User: What surface of the target does the binder cover, and what are the starting sequences?

Expert: The site is a mostly helical face of bacterial ribonuclease 3, along with a little of the N-terminal loop. The binder is a nanobody, numbered sequentially rather than by an antibody scheme.

Target: MVKTLPKLEKLFKNNELFTLALTHRSYLNEHSEVKESNERVEFLGDAILSFIVSRYLYLKYPDKPEGQLTLFRTKLVQTATLGKLAKELLIGDQLYLSKGEETNGGRSNVALLANSYEAVLGALLLDQGLEACERFVTETLLSRAEELLEESPVDAKSELQEKVQAGGLPSPLYETVAAQGPDHAKIFTVVVKVEGKVLGEGKGRSKQEAEQKAAAAGLSGTN

Starting binder: QVQLQESGGGLVQPGGSLRLSCAASGSISDILDMGWYRQPPGKQREWVATIVSYMNPRYADSVKGRFAISRDNAKNTVYLQMNDLKPEDTAVYYCNAYRNNGLSWGQGTQVTVSS

Structure prediction before any mutation:
């Protein structure tokens, strides 16, 4: 059963900060009385989000090297993740947008929603302090951290290497078998092999992305 | 800060069940994030299950449908019910608790699934 997320309005004591967090810059074009958009509180929110997530990962994974912690953080705070959270929080419905921005789908725009999640966090810091921000991030994002990291392995290459080493096998080898398309939109195809046997195949917009997808396919036991 | 103690581990045959307990030295009602992890022989510690206040429990894919995490704030205890156990579930099981000022780990309890 899905838990009901908190209503954003109830998290704030200062209603002006709540309104600011939801005020997209397009709104200013049609409302001369409004002097500030949410861009500066978004800047602050980005910093606070990074801190809270980094501290959580540092404490949760004392045996993971810095490189893996960085990949985990990227997965947890990437635009797609934050945009999904913002949709669940109904941020889109509460945004102050120009009529043009609304007509162009601004209330469901993933990047705009992700930025608004950070803006809400930055405004919450100013209104209620760091402890409130940590509770908010824990309830909305960190509660899913382990599931998000397992569902789409951030470092599938490292996981596959550990699996094959546990089985007494040599390290996986990655081969690029195709690179198609124009230079700015190339799609790479990579296979991963152990002892000459293909364990998986992946495609991506970079060799690194394709390698990670090939490793993920090998972990699931698919060709 | 809060001290955690796991119990309930042991030797069990494949297909069997165990219930692990994680007793806290103080109140857990204000702890937001509690979970179970395990360390299989020769491997790194891996996530098993998480329970957060006001949230549905979440599980690693390898244990979904077989394990259930729950918490009893009145007894200051978190549980892991493990059903349909398999040899690959053999590990030292740890609980943890995340609070604003840090993360607490238990000392672990051994679970061995062997015929």
């Amino acid at each position: 059963m899905v838990k009901t997320l908190p209503k954003l309005e109830k998290l704030f004591k200062n209603n002006e900060l709540f309104t600011l967090a939801l005020t997209h810059r397009s709104y200013l074009n049609e409302h001369s009385e409004v002097k500030e958009s949410n861009e500066r509180v978004e800047f602050l929110g980005d910093a606070i989000l990074s801190f809270i997530v980094s501290r959580y990962l540092y404490l949760k994974y004392p045996d993971k090297p810095e490189g893996q912690l960085t990949l985990f953080r990227t997965k947890l705070v990437q635009t797609a993740t934050l945009g999904k959270l913002a949709k669940e929080l109904l941020i889109g419905d509460q945004l102050y947008l120009s009529k043009g921005e609304e007509t162009n789908g601004g209330r469901s725009n993933v990047a705009l929603l992700a930025n608004s999640y950070e803006a809400v966090l930055g405004a919450l810091l100013l209104d209620q302090g760091l402890e409130a921000c940590e509770r908010f991030v824990t309830e909305t994002l960190l509660s899913r951290a382990e599931e998000l990291l397992e569902e789409s392995p951030v470092d599938a290459k490292s996981e596959l290497q550990e699996k094959v080493q546990a089985g007494g096998l040599p390290s996986p080898l990655y081969e690029t078998v195709a690179a198609q398309g124009p230079d700015h939109a190339k799609i790479f195809t990579v296979v991963v092999k152990v002892e000459g046997k293909v364990l998986g195949e992946g495609k991506g917009r970079s060799k690194q992305e394709a390698e990670q997808k090939a490793a993920a396919a090998g972990l699931s036991g698919t060709n | 800060q809060v001290q955690l103690q796991e119990s309930g581990g042991g030797l069990v045959q494949p297909g069997g069940s165990l219930r692990l307990s994680c007793a806290a030295s103080g109140s857990i009602s204000d702890i937001l994030d509690m979970g179970w992890y395990r360390q299989p022989p020769g491997k790194q510690r891996e996530w098993v299950a998480t329970i957060v206040s006001y949230m549905n429990p979440r599980y690693a894919d390898s244990v979904k449908g077989r394990f259930a995490i729950s918490r009893d704030n009145a007894k200051n205890t978190v549980y892991l019910q493990m059903n349909d156990l398999k040899p690959e579930d053999t590990a030292v099981y740890y609980c943890n608790a995340y609070r604003n000022n840090g993360l607490s780990w238990g000392q672990g309890t051994q679970v061995t699934v062997s015929s």

All structures and binding effects here are computed, not measured. Each trial makes swaps in the template, meaning the best design so far.

User: The first trial makes D33K in CDR1 and Y98F in CDR3. The starting binder has no reliable pose, so neither residue has known partners. Characterise the binding outcome.

Expert: Predicted binding is impaired. The variant has no reliable pose either, so contacts cannot explain the difference. The starting binder remains the template.

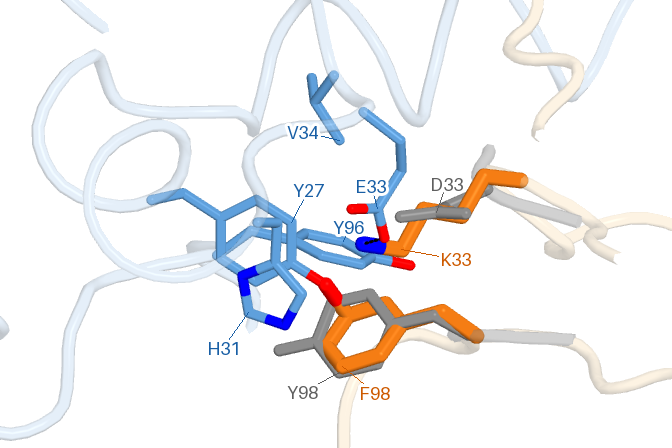
Y98F and D33K near target Y27, H31 and E33, with the old binder laid onto the new pose, old side chains gray, new ones orange and target residues blue. The close-ups each come from a single predicted structure, whose polar contacts are dashed; the text goes by what most predictions agree on, which may be fewer bonds.

User: Next are M55D in CDR2 and N100M in CDR3, again without known partners. Do they compromise recognition?

Expert: No, predicted recognition improves, and a credible pose appears. Binder M100 lies against target E131, E134 and R135, and its backbone hydrogen-bonds to target R55. Binder D55 grazes target M1 and K3. Methionine may suit the hydrocarbon stems of those charged side chains, though the swaps share the credit. Both enter the template.

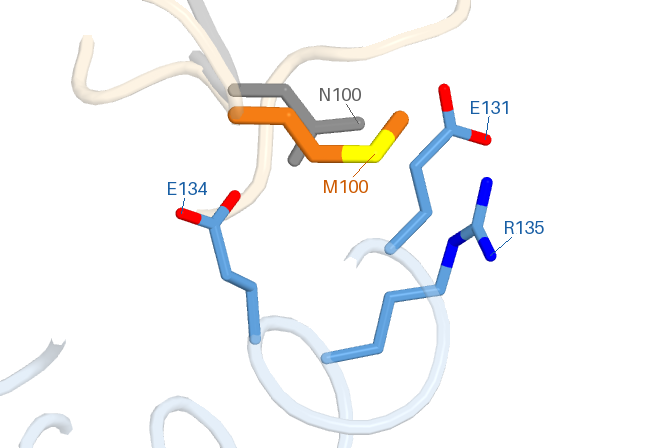
N100M beside target E131, E134 and R135.

User: Binder L32 rests on target R135 and T138, and M100 sits as you describe. Would L32Q with M100E make the binder better?

Expert: Probably not; it looks much worse, with no dependable pose. Both swaps replace hydrophobic side chains with polar ones, and target E131 and E134 may repel the new glutamate.

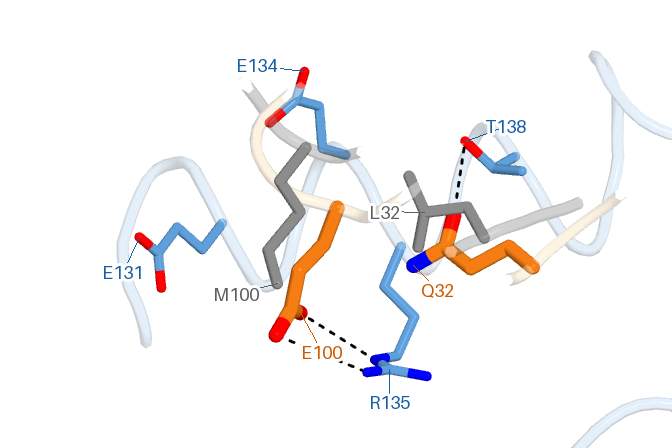
M100E and L32Q near target E131, E134, R135 and T138.

User: Binder S53 hydrogen-bonds to target E139, and binder Y98 leans on target Y56. What do S53D and Y98H do to affinity?

Expert: They sharply reduce predicted affinity, and the pose becomes uncertain. Aspartate would put a negative charge beside target E139, while histidine offers a smaller ring to target Y56. Either could be responsible.

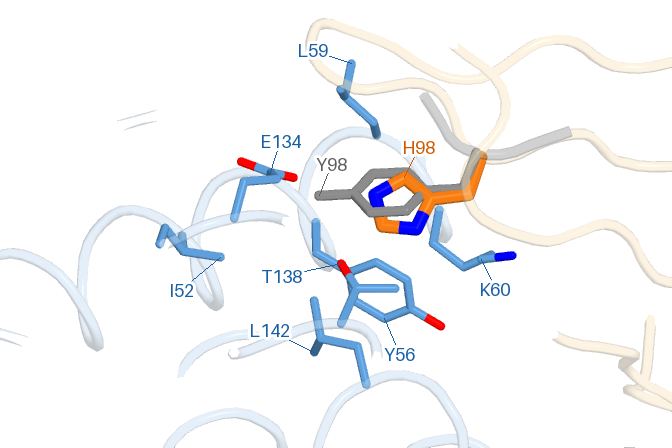
Y98H among target Y56, E134, T138 and L142.

User: How's binding affected by L32I alone, at the leucine touching target R135 and T138?

Expert: Very negatively, in the prediction, which no longer settles on a pose. Isoleucine is as large and hydrophobic as leucine but branches nearer the backbone, so shape seems to matter here.

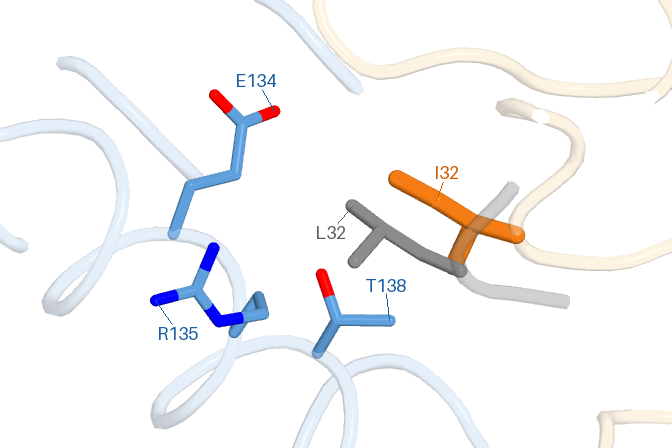
L32I beside target E134, R135 and T138.

User: Binder Y98 contacts target Y56, while binder G102 only brushes target L59. Characterise the outcome of Y98R with G102I.

Expert: Predicted binding is greatly improved. Binder R98 keeps the Y56 contact and adds a salt bridge to target E134 and a hydrogen bond to T138. Binder I102 still hardly reaches L59. Elsewhere, binder W47 meets target E150 and binder M100 packs against target R55, while binder L32 leaves T138. The contacts suggest that arginine's long stem and charged tip drive the gain, though this trial cannot separate the swaps. Both are carried forward.

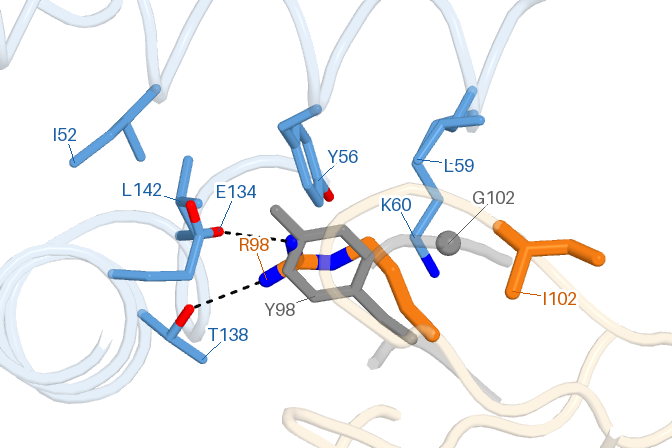
Y98R and G102I with target Y56, L59, E134 and T138.

User: Binder R58 forms a salt bridge with target E147 and lies against the like-charged R144. Binder M100 touches target R55, L130, E131 and E134. Do R58G and M100F compromise recognition?

Expert: Yes, predicted recognition is badly compromised, and no pose is trustworthy. Glycine gives up the salt bridge, and a rigid ring may fit poorly where methionine can bend.

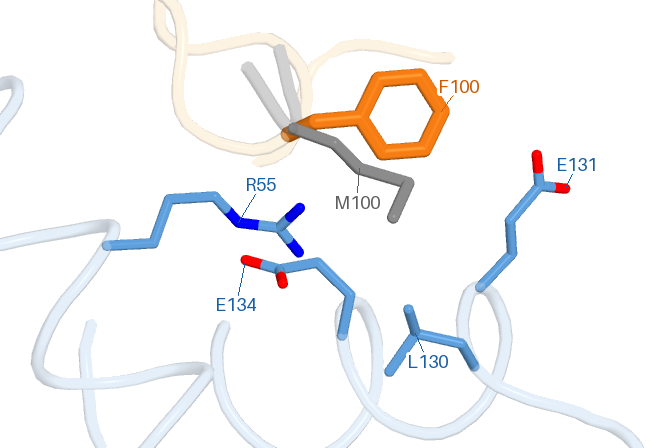
M100F laid onto the earlier pose, near target R55, L130, E131 and E134.

User: Binder N56 skims target K3, and binder L103 sits on target L59 and K60. Would N56F with L103F make the binder better?

Expert: Probably not; it looks far worse, and the binder cannot be placed reliably. The rings may be too bulky, but which one matters is unresolved.

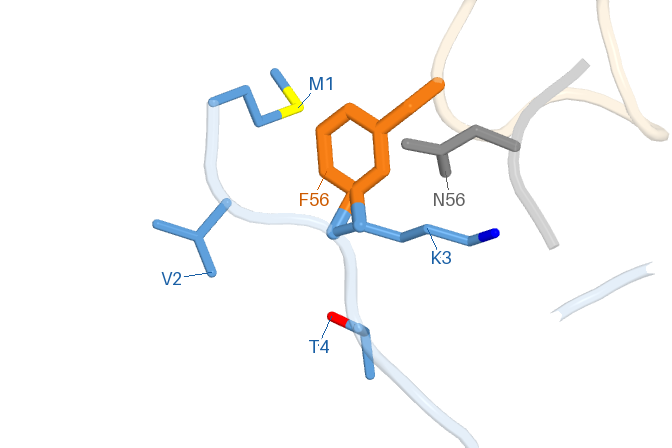
N56F near target M1, V2, K3 and T4.

User: Binder L32 now rests on target E134 and R135, and binder N101 hydrogen-bonds to target R55. What do L32R and N101L do to affinity?

Expert: They are expected to reduce it greatly, leaving no clear pose. Leucine cannot make asparagine's side-chain hydrogen bonds, and the new arginine may fit badly or be repelled by target R135.

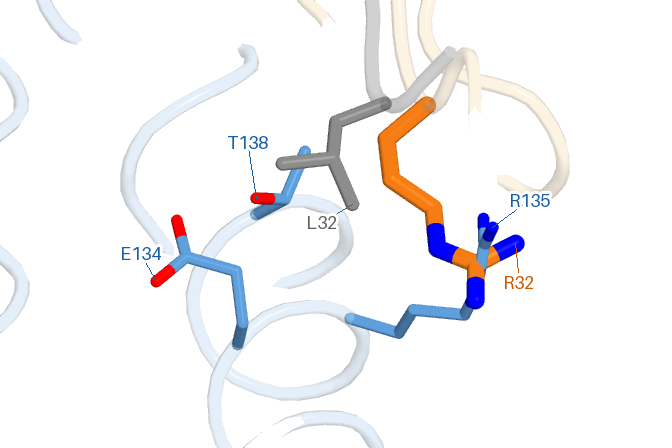
L32R laid onto the earlier pose, near target E134, R135 and T138.

User: Binder P57, in CDR2, has no lasting contact with the target. How's binding affected by P57I?

Expert: Positively, according to the prediction. Binder I57 only just reaches target M1, but neighbouring binder N56 gains a hydrogen bond to the backbone of target E139. The benefit is probably indirect, with the loop freed to adjust once proline is gone. P57I joins the template.

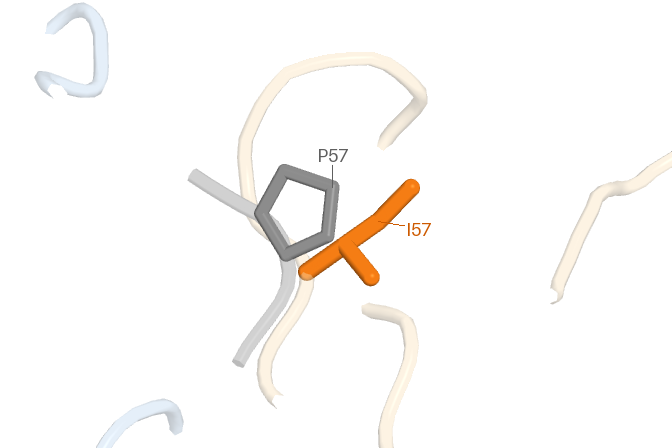
P57I, with no target residue close enough to be drawn.

User: Binder L32 touches target E134 and R135, and binder L103 touches target L59 and K60. Characterise the outcome of L32V with L103E.

Expert: Predicted binding is severely impaired. Binder V32 merely grazes target E134 and T138. Binder E103 keeps the packing and adds a salt bridge to K60 and a hydrogen bond to its backbone. Binder N96 also gains a hydrogen bond to K60, while binder D33 loses its salt bridge there. The new bonds do not rescue the design, perhaps because valine, like isoleucine, fills leucine's place poorly.

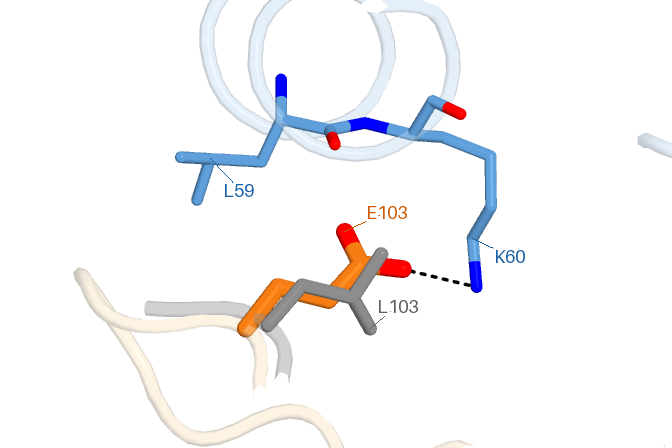
L103E beside target L59 and K60.

User: Binder S29 lightly touches target R135, and binder R98 engages target Y56, E134 and T138. Do S29W and R98K compromise recognition?

Expert: Yes, heavily in the prediction, and the pose is no longer credible. Lysine keeps the charge but lacks arginine's broad hydrogen-bonding tip. Tryptophan's bulk could equally be the cause.

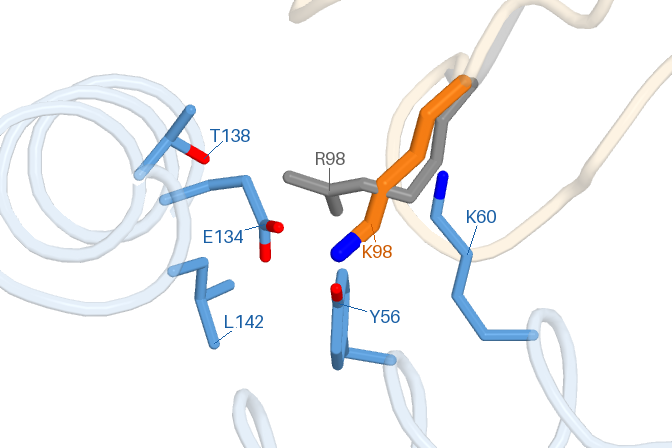
R98K laid onto the earlier pose, near target Y56, E134 and T138.

User: Binder V52 nestles against target T138 and S143, and binder R58 contacts target R144 and E147. Would V52Y with R58A make the binder better?

Expert: Probably not; it looks much worse and lacks a convincing pose. Tyrosine may crowd valine's space. As with R58G, the salt bridge to E147 is removed, though again alongside another swap.

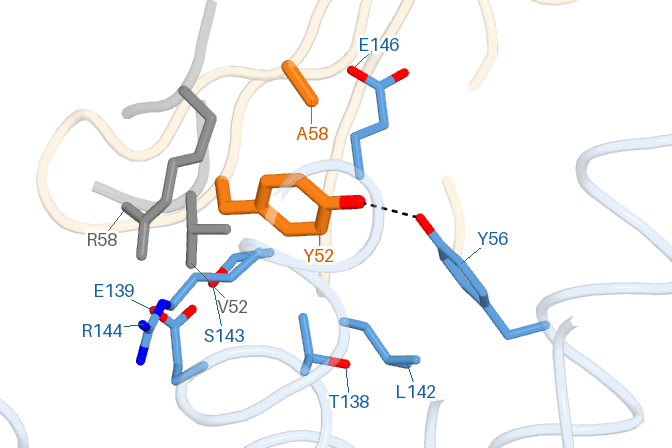
V52Y and R58A near target T138, S143, R144 and E146.

User: Binder N96 is in faint contact with target K60, as binder I102 is with target L59. What do N96Q and I102S do to affinity?

Expert: They raise predicted affinity. Binder Q96 lies against K60 and hydrogen-bonds to it, while S102 stays marginal. Binder D33 loses its salt bridge to K60. Glutamine's extra reach is a plausible cause, although it is not tested alone. The template takes both swaps.

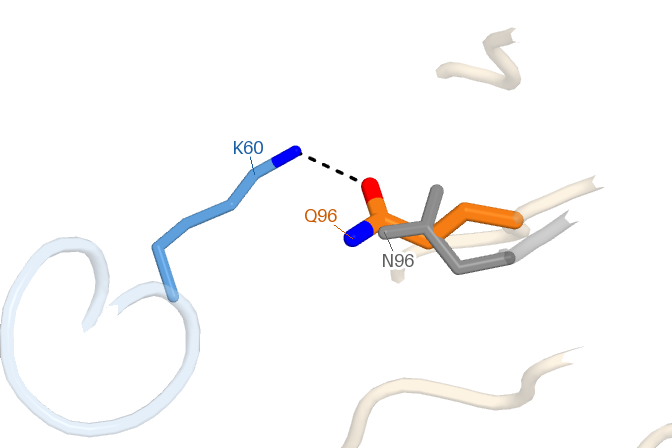
N96Q beside target K60.

User: Binder R99 and S102 both just brush target L59. How's binding affected by R99S with S102T?

Expert: It isn't, really, in the prediction. Both new residues remain at the fringe of L59, and binder S29 gains a backbone hydrogen bond to target R135. These side chains seem to contribute little, and the template stays as it is.

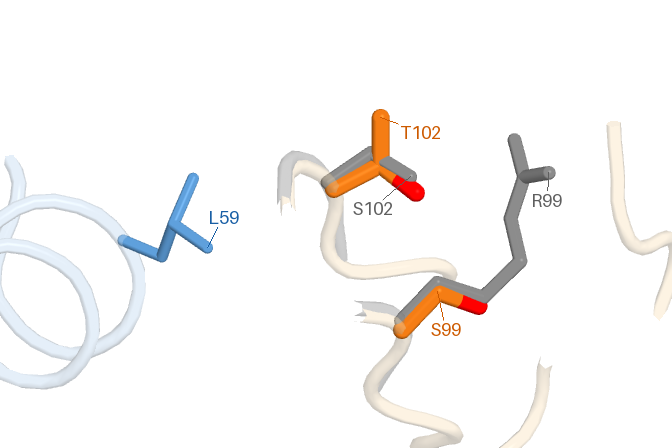
R99S and S102T near target L59.

User: Binder R98 packs against target Y56 and bonds to E134 and T138. Characterise the outcome of going back to tyrosine with R98Y.

Expert: Predicted binding is strongly impaired. Tyrosine still touches Y56 and hydrogen-bonds to E134, but the salt bridge and the bond to T138 are gone, and binder V52 also loses its packing on T138. This single swap shows that arginine matters here, probably through its charged tip.

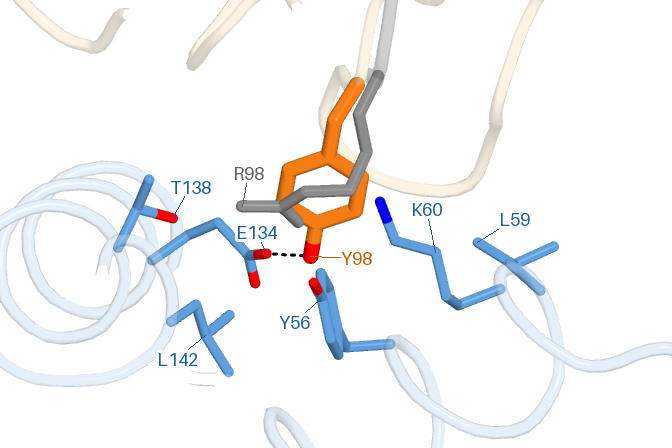
R98Y among target Y56, E134 and T138.

User: Binder D33 now has only a glancing contact with target T138. Does D33N compromise recognition?

Expert: Yes, predicted recognition falls steeply, with no reliable pose. The contacts do not explain this. The negative charge might support the binder's own loops, perhaps through R98, but that is conjecture.

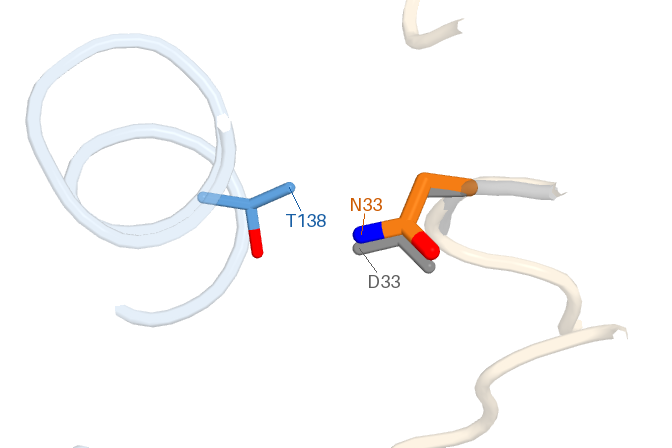
D33N laid onto the earlier pose, near target T138.

User: Binder T50 grazes target S143, and binder V52 sits against target T138, E139 and S143. Would T50L with V52Q make the binder better?

Expert: Probably not; it looks far worse. Binder L50 packs on S143, and Q52 keeps valine's partners while hydrogen-bonding to the T138 backbone. Binder Y54 gains contact with target E139, but binder D55 loses a hydrogen bond to target T4. The larger side chains may displace CDR2, outweighing the added contacts.

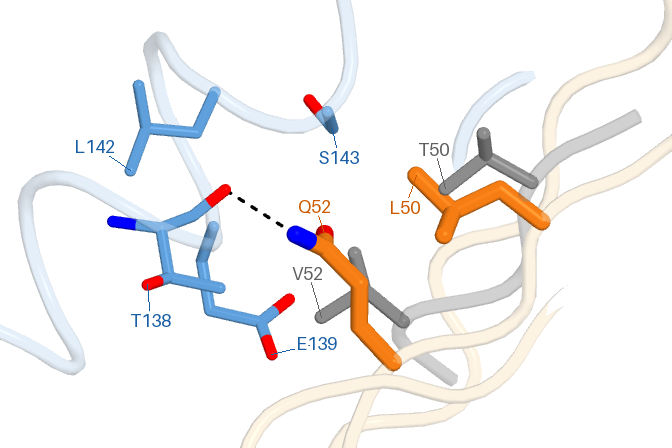
V52Q and T50L beside target T138, E139, L142 and S143.

User: Which design comes out best overall?

Expert: The template carrying M55D, P57I, N96Q, Y98R, N100M and G102S. Its predicted binding is far better than the starting binder's, and its modelled interface is confident.

Final binder: QVQLQESGGGLVQPGGSLRLSCAASGSISDILDMGWYRQPPGKQREWVATIVSYDNIRYADSVKGRFAISRDNAKNTVYLQMNDLKPEDTAVYYCQARRMNSLSWGQGTQVTVSS

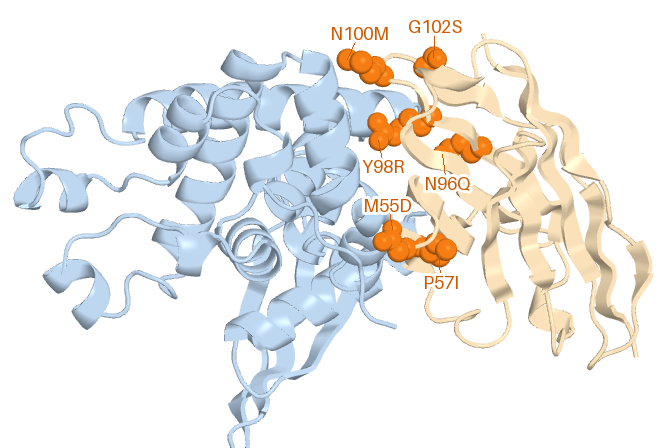
The final complex, with the target pale blue, the binder pale orange and side chains that differ from the start as orange spheres.

User: So what does this target want from a binder?

Expert: The predictions favor arginine at binder position 98, reaching target Y56, E134 and T138, and leucine at 32, against target E134 and R135. Single swaps support both, along with keeping aspartate at 33 and replacing proline with isoleucine at 57.

Evidence from paired swaps and contacts is less direct. In CDR3, it favors flexible methionine at 100 and asparagine at 101 by target R55, glutamine at 96 for target K60, and leucine at 103 over target L59 and K60. In CDR2, it favors compact valine at 52 against target T138, E139 and S143, aspartate at 55 for target T4, asparagine at 56 for target E139 and S143, and arginine at 58 for target E147. Framework residues Y37, W47 and K64, never varied, cover target E146 and E147. Binder positions 99 and 102 appear tolerant.

The predictions argue against branching next to the backbone at 32 and, more tentatively, against bulky rings at 52, 56, 100 or 103 and acidic side chains facing the target's glutamates. Even conservative swaps can be costly here, and extra contacts do not guarantee better predicted binding.